# Minibinder design against a sensor histidine kinase

The target is a sensor histidine kinase from an Armatimonadota bacterium, possibly a single domain of it.

Target sequence: MKEDVERCLTSGMDDYLSKPVKLEVLQGMLEKWKVSDLSGEAAELPPIDHAFLNEMTGGDEEFTTELLQEFLRTIPPLLSQVEQALNAGDSEALARAAHTIKGSARSVGARAFAEIAFAVEQAGKEQRTGDASGAVRSLFAEWQRVKGYIEQQFLQQAA

Starting binder sequence: QRLTREEREEKEELRRIARELFLAYYRAQASGDGDGGDYDDDDRESALFMRLHRPLISYLNSLQ

Structure prediction before any mutation:
């Protein structure tokens, strides 16, 4: 098991960066390691699932800070794109920007933010941009909650 | 104490690689559309990446 895991780390992750990874291959590796399922149900979540984020970063404060700084840097332009797409009635642009927000939010454990982004993405994919304004308003509100939480809980670099 | 110096250096290197892979994955995902217009496939690939990364980090931490 140890050698298998180390080999998968160096070869499989590098291959993922250079080309798309087949879902079947990744699922087979996870079953080989007998890891638990991904729990996706969220009823009452804080803005960031801190336990999830700590697991993904291995408790590495420098890595956590860098990841969250990238998140804080990358989301505002995407929100501007969501607003522009909504105002222009551009359903494809709306779905595209919301999809990117959703993936970024999931990567850092912002589950509620990701679910709202998913609702906006669905509105764009179904060409219901005129009905999306409520979801977009919720998206901006949740962003402020997530941003404030990150600044308070994670980005104080002084002791 | 059980790890040799060489084993510690290898462990630290693997941690750096895993960190860089995650950040590269995040940046690629956050900056653009990959090669697909199929959002469902992209979602499944992202979920599987996360499922792979978790046990990998846990395993690397257990090598202390």
């Amino acid at each position: 098991m140890k050698e298998d895991v180390e080999r998968c780390l160096t070869s499989g992750m590098d291959d993922y960066l250079s080309k798309p990874v087949k879902l079947e291959v990744l699922q087979g590796m996870l079953e080989k390691w007998k890891v638990s399922d991904l729990s996706g149900e969220a009823a009452e979540l804080p803005p960031i699932d801190h336990a999830f984020l700590n697991e993904m970063t291995g408790g590495d404060e420098e890595f956590t800070t860098e990841l969250l700084q990238e998140f804080l840097r990358t989301i505002p332009p995407l929100l501007s794109q969501v607003e522009q797409a909504l105002n222009a009635g551009d359903s494809e642009a709306l779905a595209r920007a919301a999809h990117t927000i959703k993936g970024s939010a999931r990567s850092v454990g912002a589950r509620a933010f990701a679910e709202i982004a998913f609702a906006v993405e669905q509105a764009g994919k179904e060409q219901r941009t005129g009905d999306a304004s409520g979801a977009v308003r919720s998206l901006f509100a949740e962003w402020q909650r997530v941003k404030g939480y990150i600044e308070q809980q994670f980005l104080q670099q002084a002791a | 104490q059980r790890l040799t110096r060489e084993e510690r250096e290898e462990k630290e290197e693997l941690r750096r690689i895993a960190r860089e892979l995650f950040l590269a994955y995040y940046r690629a995902q956050a900056s653009g559309d990959g090669d697909g217009g199929d959002y469902d496939d992209d979602d499944r690939e992202s979920a599987l990446f996360m499922r792979l990364h978790r046990p990998l980090i846990s395993y690397l931490n257990s090598l202390q």

All structures and binding effects described here were predicted by computer, not measured in a laboratory.

## Round 1

Changing the binder's Arg27 to Ser and Ala30 to Ser made predicted affinity much lower, with no reliable binding position. In the binder's first helix, Arg27 had formed salt bridges with the target's Glu66 and Glu70, while Ala30 rested against its Thr74. Serine is short and uncharged, so it probably could not replace those bridges, though either change may have contributed.

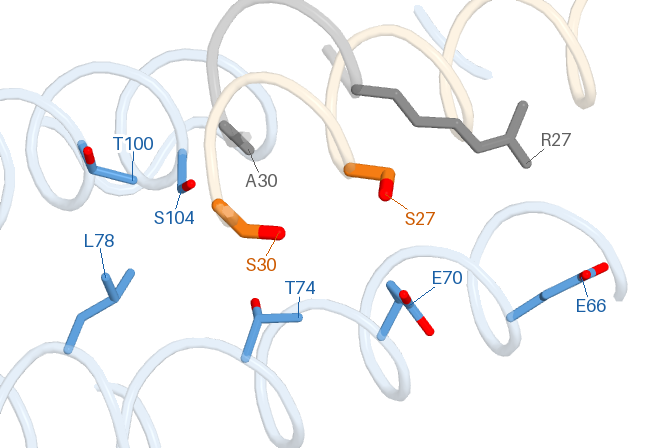
Arg27 to Ser and Ala30 to Ser near the target's Glu66, Glu70 and Thr74, with old side chains gray, new ones orange and target residues blue. Dashes in these pictures mark polar contacts in a single prediction; only those that persist from model to model count as bonds in the text.

## Round 2

Arg19 to Tyr, Leu21 to Phe and Arg51 to Lys together gave lower predicted affinity. Tyr19 gave up salt bridges to the target's Glu62 and Glu66 for a hydrogen bond to its Thr57 backbone. Phe21 reached the target's Met13 and Tyr16, and Lys51 its Met29 and Trp33. The binder moved, and Arg27 also lost its bridge to Glu66, so the new packing may not have offset the lost charge pairing.

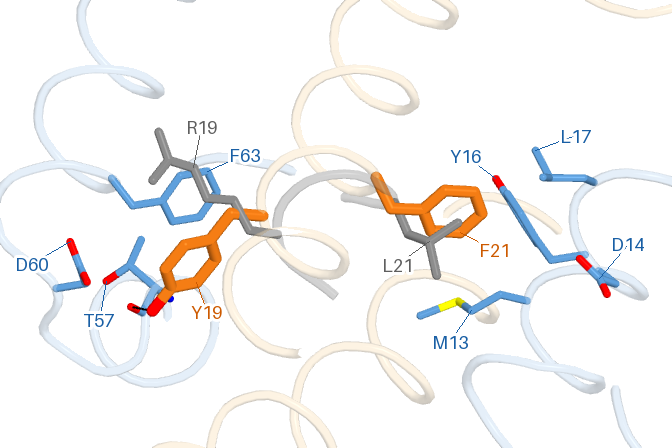
Arg19 to Tyr and Leu21 to Phe, with the target's Met13, Tyr16, Thr57, Asp60 and Phe63.

## Round 3

Predicted affinity was essentially unchanged by Leu48 to Thr. Neither side chain, in the binder's second helix, made lasting contact with the target. The starting binder remained the best design so far.

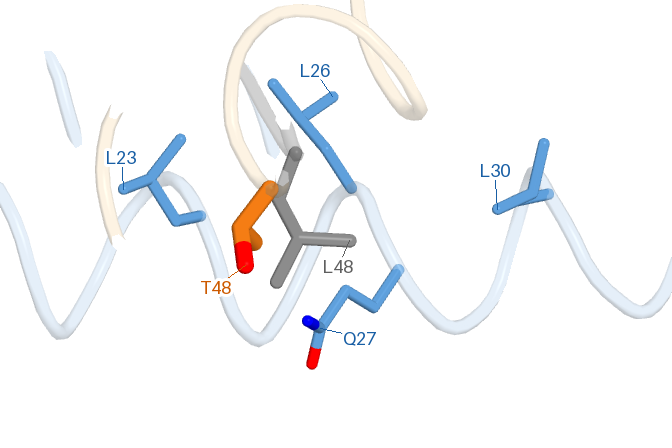
Leu48 to Thr, with the target's Leu23, Leu26, Gln27 and Leu30.

## Round 4

With Gln29 changed to Asp, predicted affinity was lower and the binder's placement uncertain. Gln29 had lain against the target's Gly103 and hydrogen-bonded to its Ser104. Aspartate is shorter and negatively charged, which may suit this uncharged patch poorly.

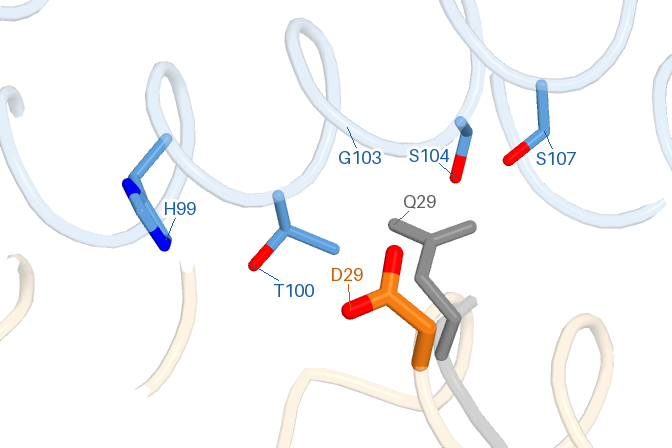
Gln29 to Asp, with the target's Gly103, Ser104 and Ser107.

## Round 5

Arg15 to Phe and Asp42 to Glu produced much higher predicted affinity. Where Arg15 had made no stable contact, Phe15 lay against the target's Asp60 and Phe63. The longer Glu42 kept the hydrogen bond to the target's His99 and added packing there, while the binder's His53 gained contact with Phe63. Burying more of that aromatic ring plausibly helped, but neither change was tested alone. Both were carried forward.

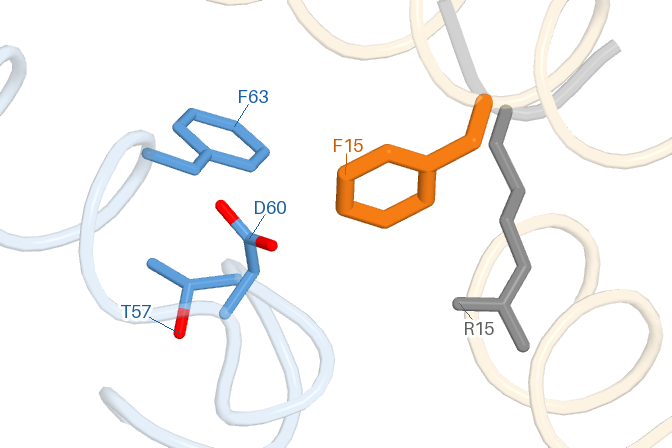
Arg15 to Phe, with the target's Thr57, Asp60 and Phe63.

## Round 6

Leu23 to Gly, Tyr39 to Leu and Glu42 to Tyr left predicted affinity far lower, without a dependable model of the complex. Leu23 had covered the target's Phe63, Glu66 and Leu67. Tyr39 had lain along the target's Ala95, Arg96, His99 and Lys125, with Glu42 bonding to His99. Glycine removes packing and tends to destabilize helices, but both helices were altered, so the cause is unresolved.

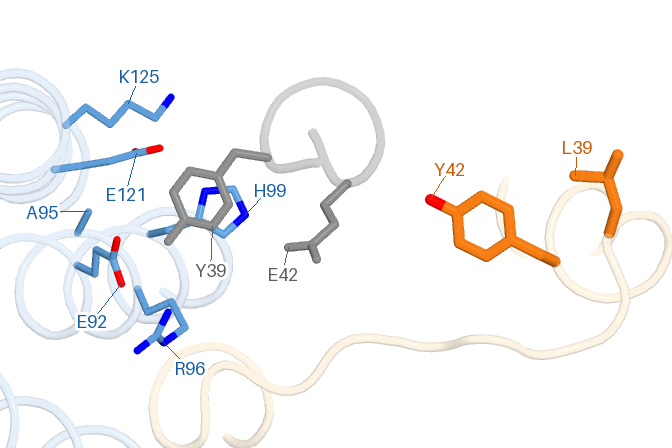
Tyr39 to Leu and Glu42 to Tyr, overlaid on the earlier pose beside the target's Ala95, Arg96, His99 and Lys125.

## Round 7

Changing Tyr25 to Arg resulted in higher predicted affinity. Tyr25 had only grazed the target's Ser107, Arg25 made no persistent contact, and the binder's Gln29 lost its hydrogen bond to the target's Ser104 backbone. The contacts do not explain the gain. Arg25 joined the best design so far.

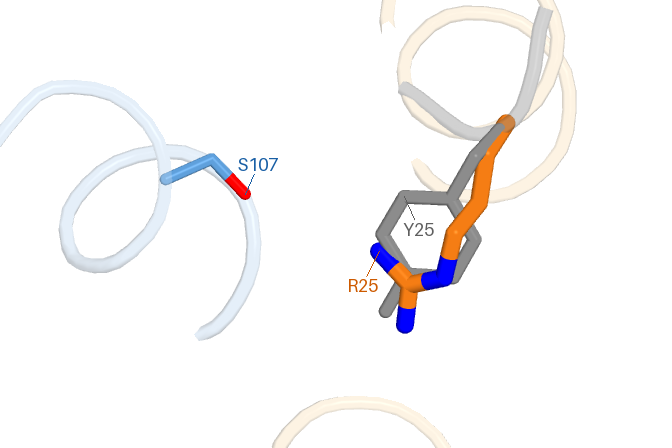
Tyr25 to Arg near the target's Ser107, with the old binder overlaid on the new pose.

## Round 8

After Tyr26 to Ser, Tyr39 to Ser and Ser58 to Phe, predicted affinity was much lower and the binder could not be placed reliably. Tyr26 had nestled among the target's Leu67, Glu70, Phe71, Ser104 and Ser107 and hydrogen-bonded to its Thr74. Ser58 had no regular partner, so stripping an aromatic anchor from each helix is the likelier explanation.

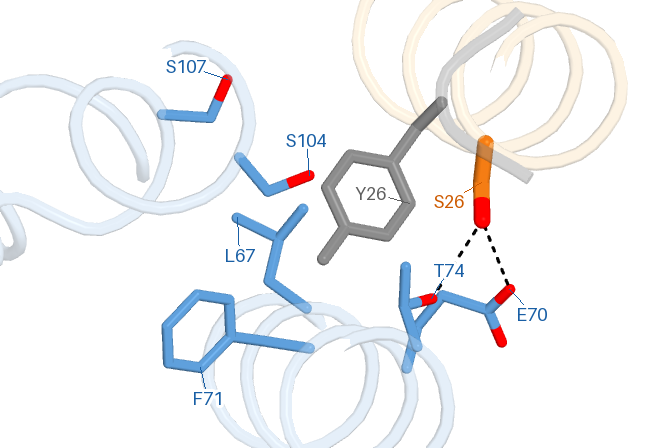
Tyr26 to Ser, with the target's Leu67, Glu70, Phe71, Thr74, Ser104 and Ser107.

## Round 9

The combination of Ile17 to Val, Leu23 to Tyr and Glu42 to Lys also had far lower predicted affinity and an uncertain pose. Ile17 had made no steady contact. Tyrosine may be too bulky for Leu23's place against the target's Phe63 and Leu67, and lysine may be a poor partner for its His99.

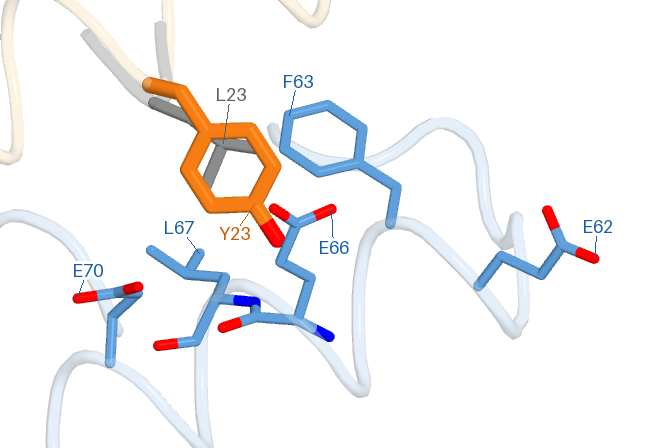
Leu23 to Tyr, overlaid on the earlier pose beside the target's Phe63, Glu66 and Leu67.

## Round 10

Glu42 to Leu, on its own, made predicted affinity much lower and left no trustworthy pose. Leucine cannot form the side-chain hydrogen bond to the target's His99 that both aspartate and glutamate had made. This suggests that an acid matters here, and that replacing it contributed in rounds 6 and 9.

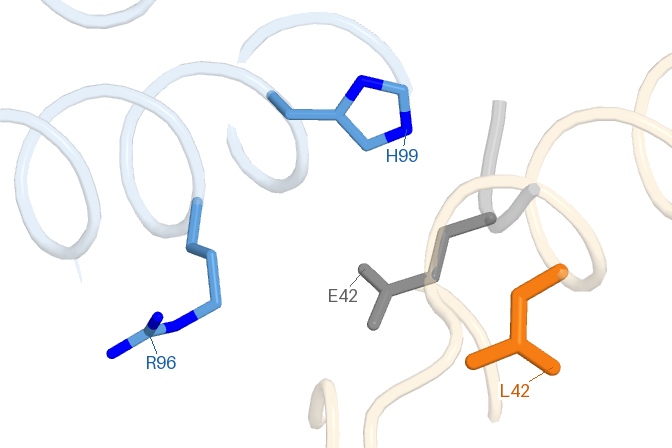
Glu42 to Leu, with the target's Arg96 and His99.

## Round 11

Predicted affinity came out lower for Tyr26 to Phe, Gln29 to Glu and Gly36 to Asp. Phe26 kept tyrosine's packing but lacked the hydroxyl that had bonded to the target's Thr74. Glu29 left the target's Gly103 and Ser104, only brushing Thr100, and Asp36, in the binder's loop, made no lasting contact. Either lost hydrogen bond could have mattered.

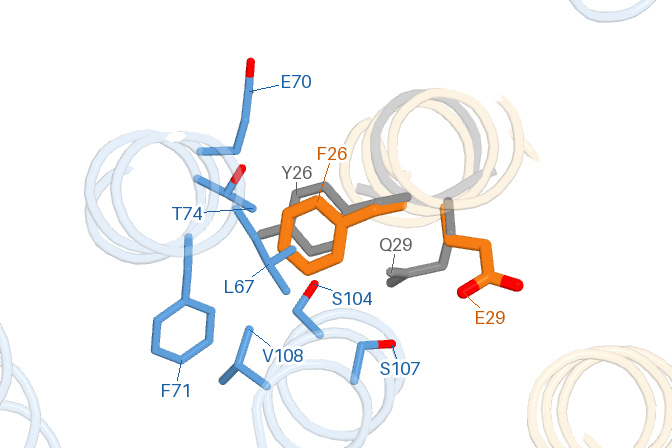
Tyr26 to Phe and Gln29 to Glu near the target's Phe71, Thr74 and Ser104, with the old binder overlaid on the new pose.

## Round 12

Phe15 to Trp, Arg19 to Gln and Arg27 to Met gave far lower predicted affinity, and the binding position became uncertain. The arginines had paired with the target's Glu62, Glu66 and Glu70, which neutral replacements cannot do through salt bridges. The larger tryptophan may also have fitted poorly beside the target's Phe63.

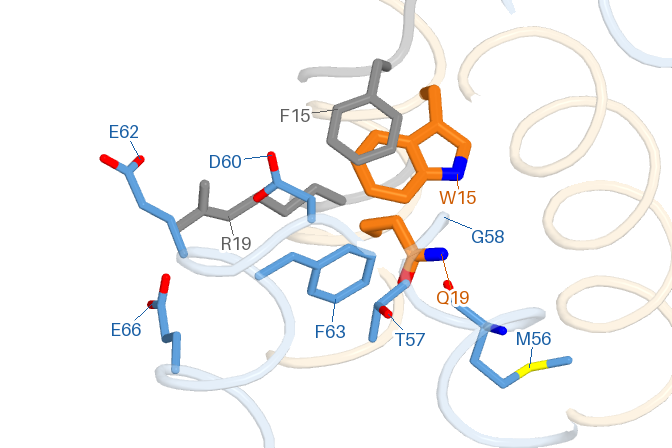
Arg19 to Gln and Phe15 to Trp, overlaid on the earlier pose beside the target's Asp60, Glu62, Phe63 and Glu66.

## Round 13

With Arg19 to Lys, Arg54 to Ala and Ser58 to Ala, predicted affinity was higher. The binder shifted, and Lys19 retained contact with the target's Phe63 and the bridge to Glu66, but not that to Glu62. Ala54 gave up a bridge to the target's Glu55, and position 58 still had no steady partner. Alanine may have stabilized the second helix, as the contacts alone do not account for the result. All three changes were kept.

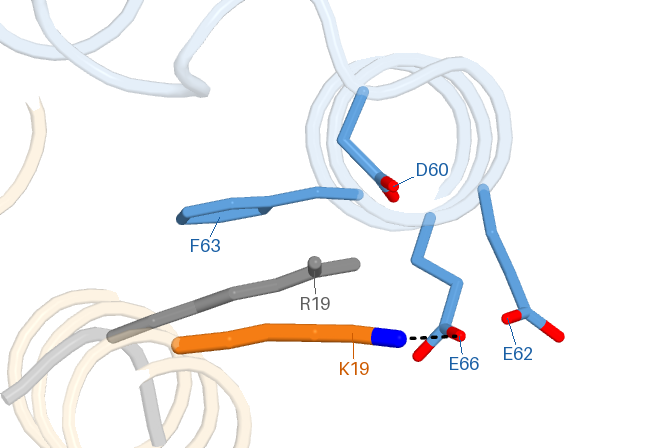
Arg19 to Lys, with the target's Glu62, Phe63 and Glu66.

## Round 14

Ile57 to Met led to lower predicted affinity. Isoleucine had only skimmed the target from Glu55 to Gly58, whereas methionine pressed against its Thr57, Gly58 and Phe63. The binder moved and its His53 lost contact with Phe63, suggesting that the longer side chain disturbed a better arrangement.

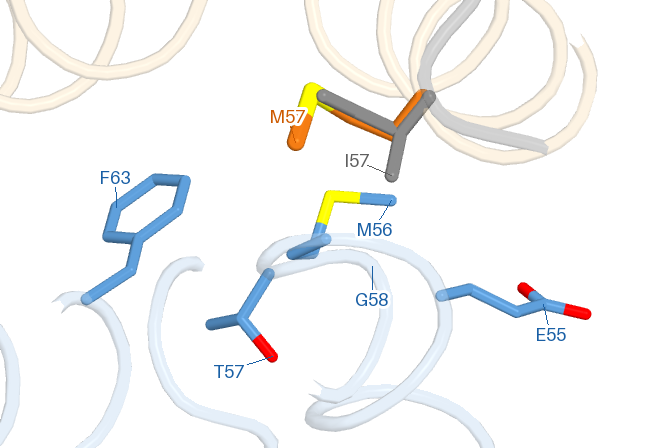
Ile57 to Met near the target's Thr57, Gly58 and Phe63, with the old binder overlaid on the new pose.

## Round 15

Predicted affinity was much lower with Phe15 to Asn, Gln29 to Ser and Gly32 to Tyr. Asn15 lost the packing against the target's Asp60 and Phe63, Ser29 no longer reached its Gly103, and Tyr32 in the binder's loop merely brushed its Arg96. As the binder shifted, Lys19 switched from the target's Glu66 to Asp60, and His53 left Phe63. Uncovering Phe63 probably contributed.

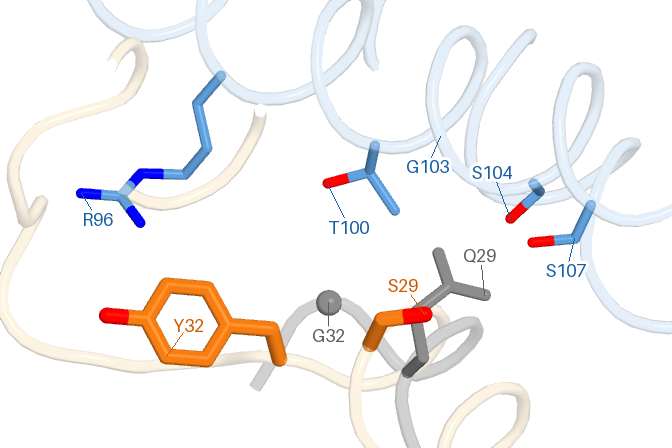
Gln29 to Ser and Gly32 to Tyr, with the target's Arg96, Thr100 and Gly103.

## Round 16

Changing Ala54 to Leu yielded lower predicted affinity. Leucine lay against the target's Glu55 and Met56, which alanine had only grazed, and the binder moved. The added contact does not explain the loss, though a small residue here may let the helix sit better.

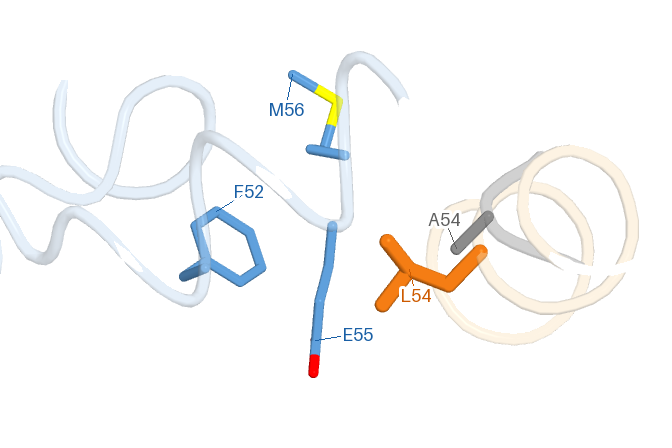
Ala54 to Leu, with the target's Phe52, Glu55 and Met56.

## Round 17

For Glu45 to Arg, Ser46 to His and Ile57 to Met, predicted affinity was far lower. Position 45 stayed without a stable contact, His46 gained hydrogen bonds to the target's Gly103 backbone and Ser107, and Met57 met its Thr57 and Gly58. The binder shifted, and both Phe15 and His53 came away from the target's Phe63, which may have outweighed the new bonds.

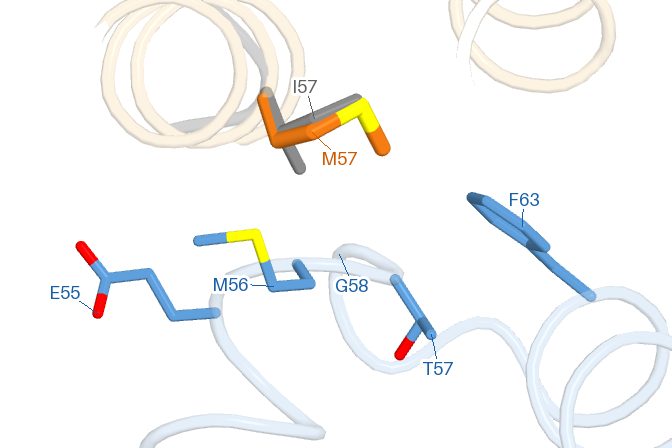
Ile57 to Met beside the target's Thr57, Gly58 and Phe63, with the old binder overlaid on the new pose.

## What the predictions favor

The best design overall came from round 13, with a confidently modelled interface and much higher predicted affinity than the start. It carried Arg15 to Phe, Arg19 to Lys, Tyr25 to Arg, Asp42 to Glu, Arg54 to Ala and Ser58 to Ala.

Final binder sequence: QRLTREEREEKEELFRIAKELFLARYRAQASGDGDGGDYDDEDRESALFMRLHAPLIAYLNSLQ

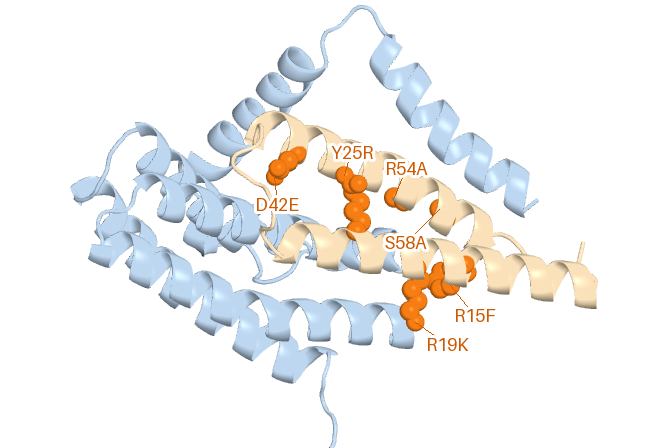
The final complex, with the target pale blue, the binder pale orange and side chains that differ from the start as orange spheres.

The predictions favored covering the target's hydrophobic Met56, Phe63 and Leu67 with the binder's Phe15, Phe22, Leu23, Met50 and His53. Alongside these, positive side chains at binder positions 19 and 27 paired with the target's Glu66 and Glu70. Tyrosine at 26 combined ring packing with a hydrogen bond to the target's Thr74, and glutamine suited position 29 beside its Gly103.

On the second helix, the models favored an acid at 42 for the target's His99, the best-isolated preference in the series. Tyr39 packed nearby, and Asp43 paired with the target's Lys102.

The predictions argued against an acid at binder position 29, leucine at 54 and methionine at 57. Shrinking the aromatic anchors or neutralizing positions 19 and 27 also looked unfavorable, though these were tested only in combinations. New contacts did not raise predicted affinity when they came at the cost of packing around the target's Phe63.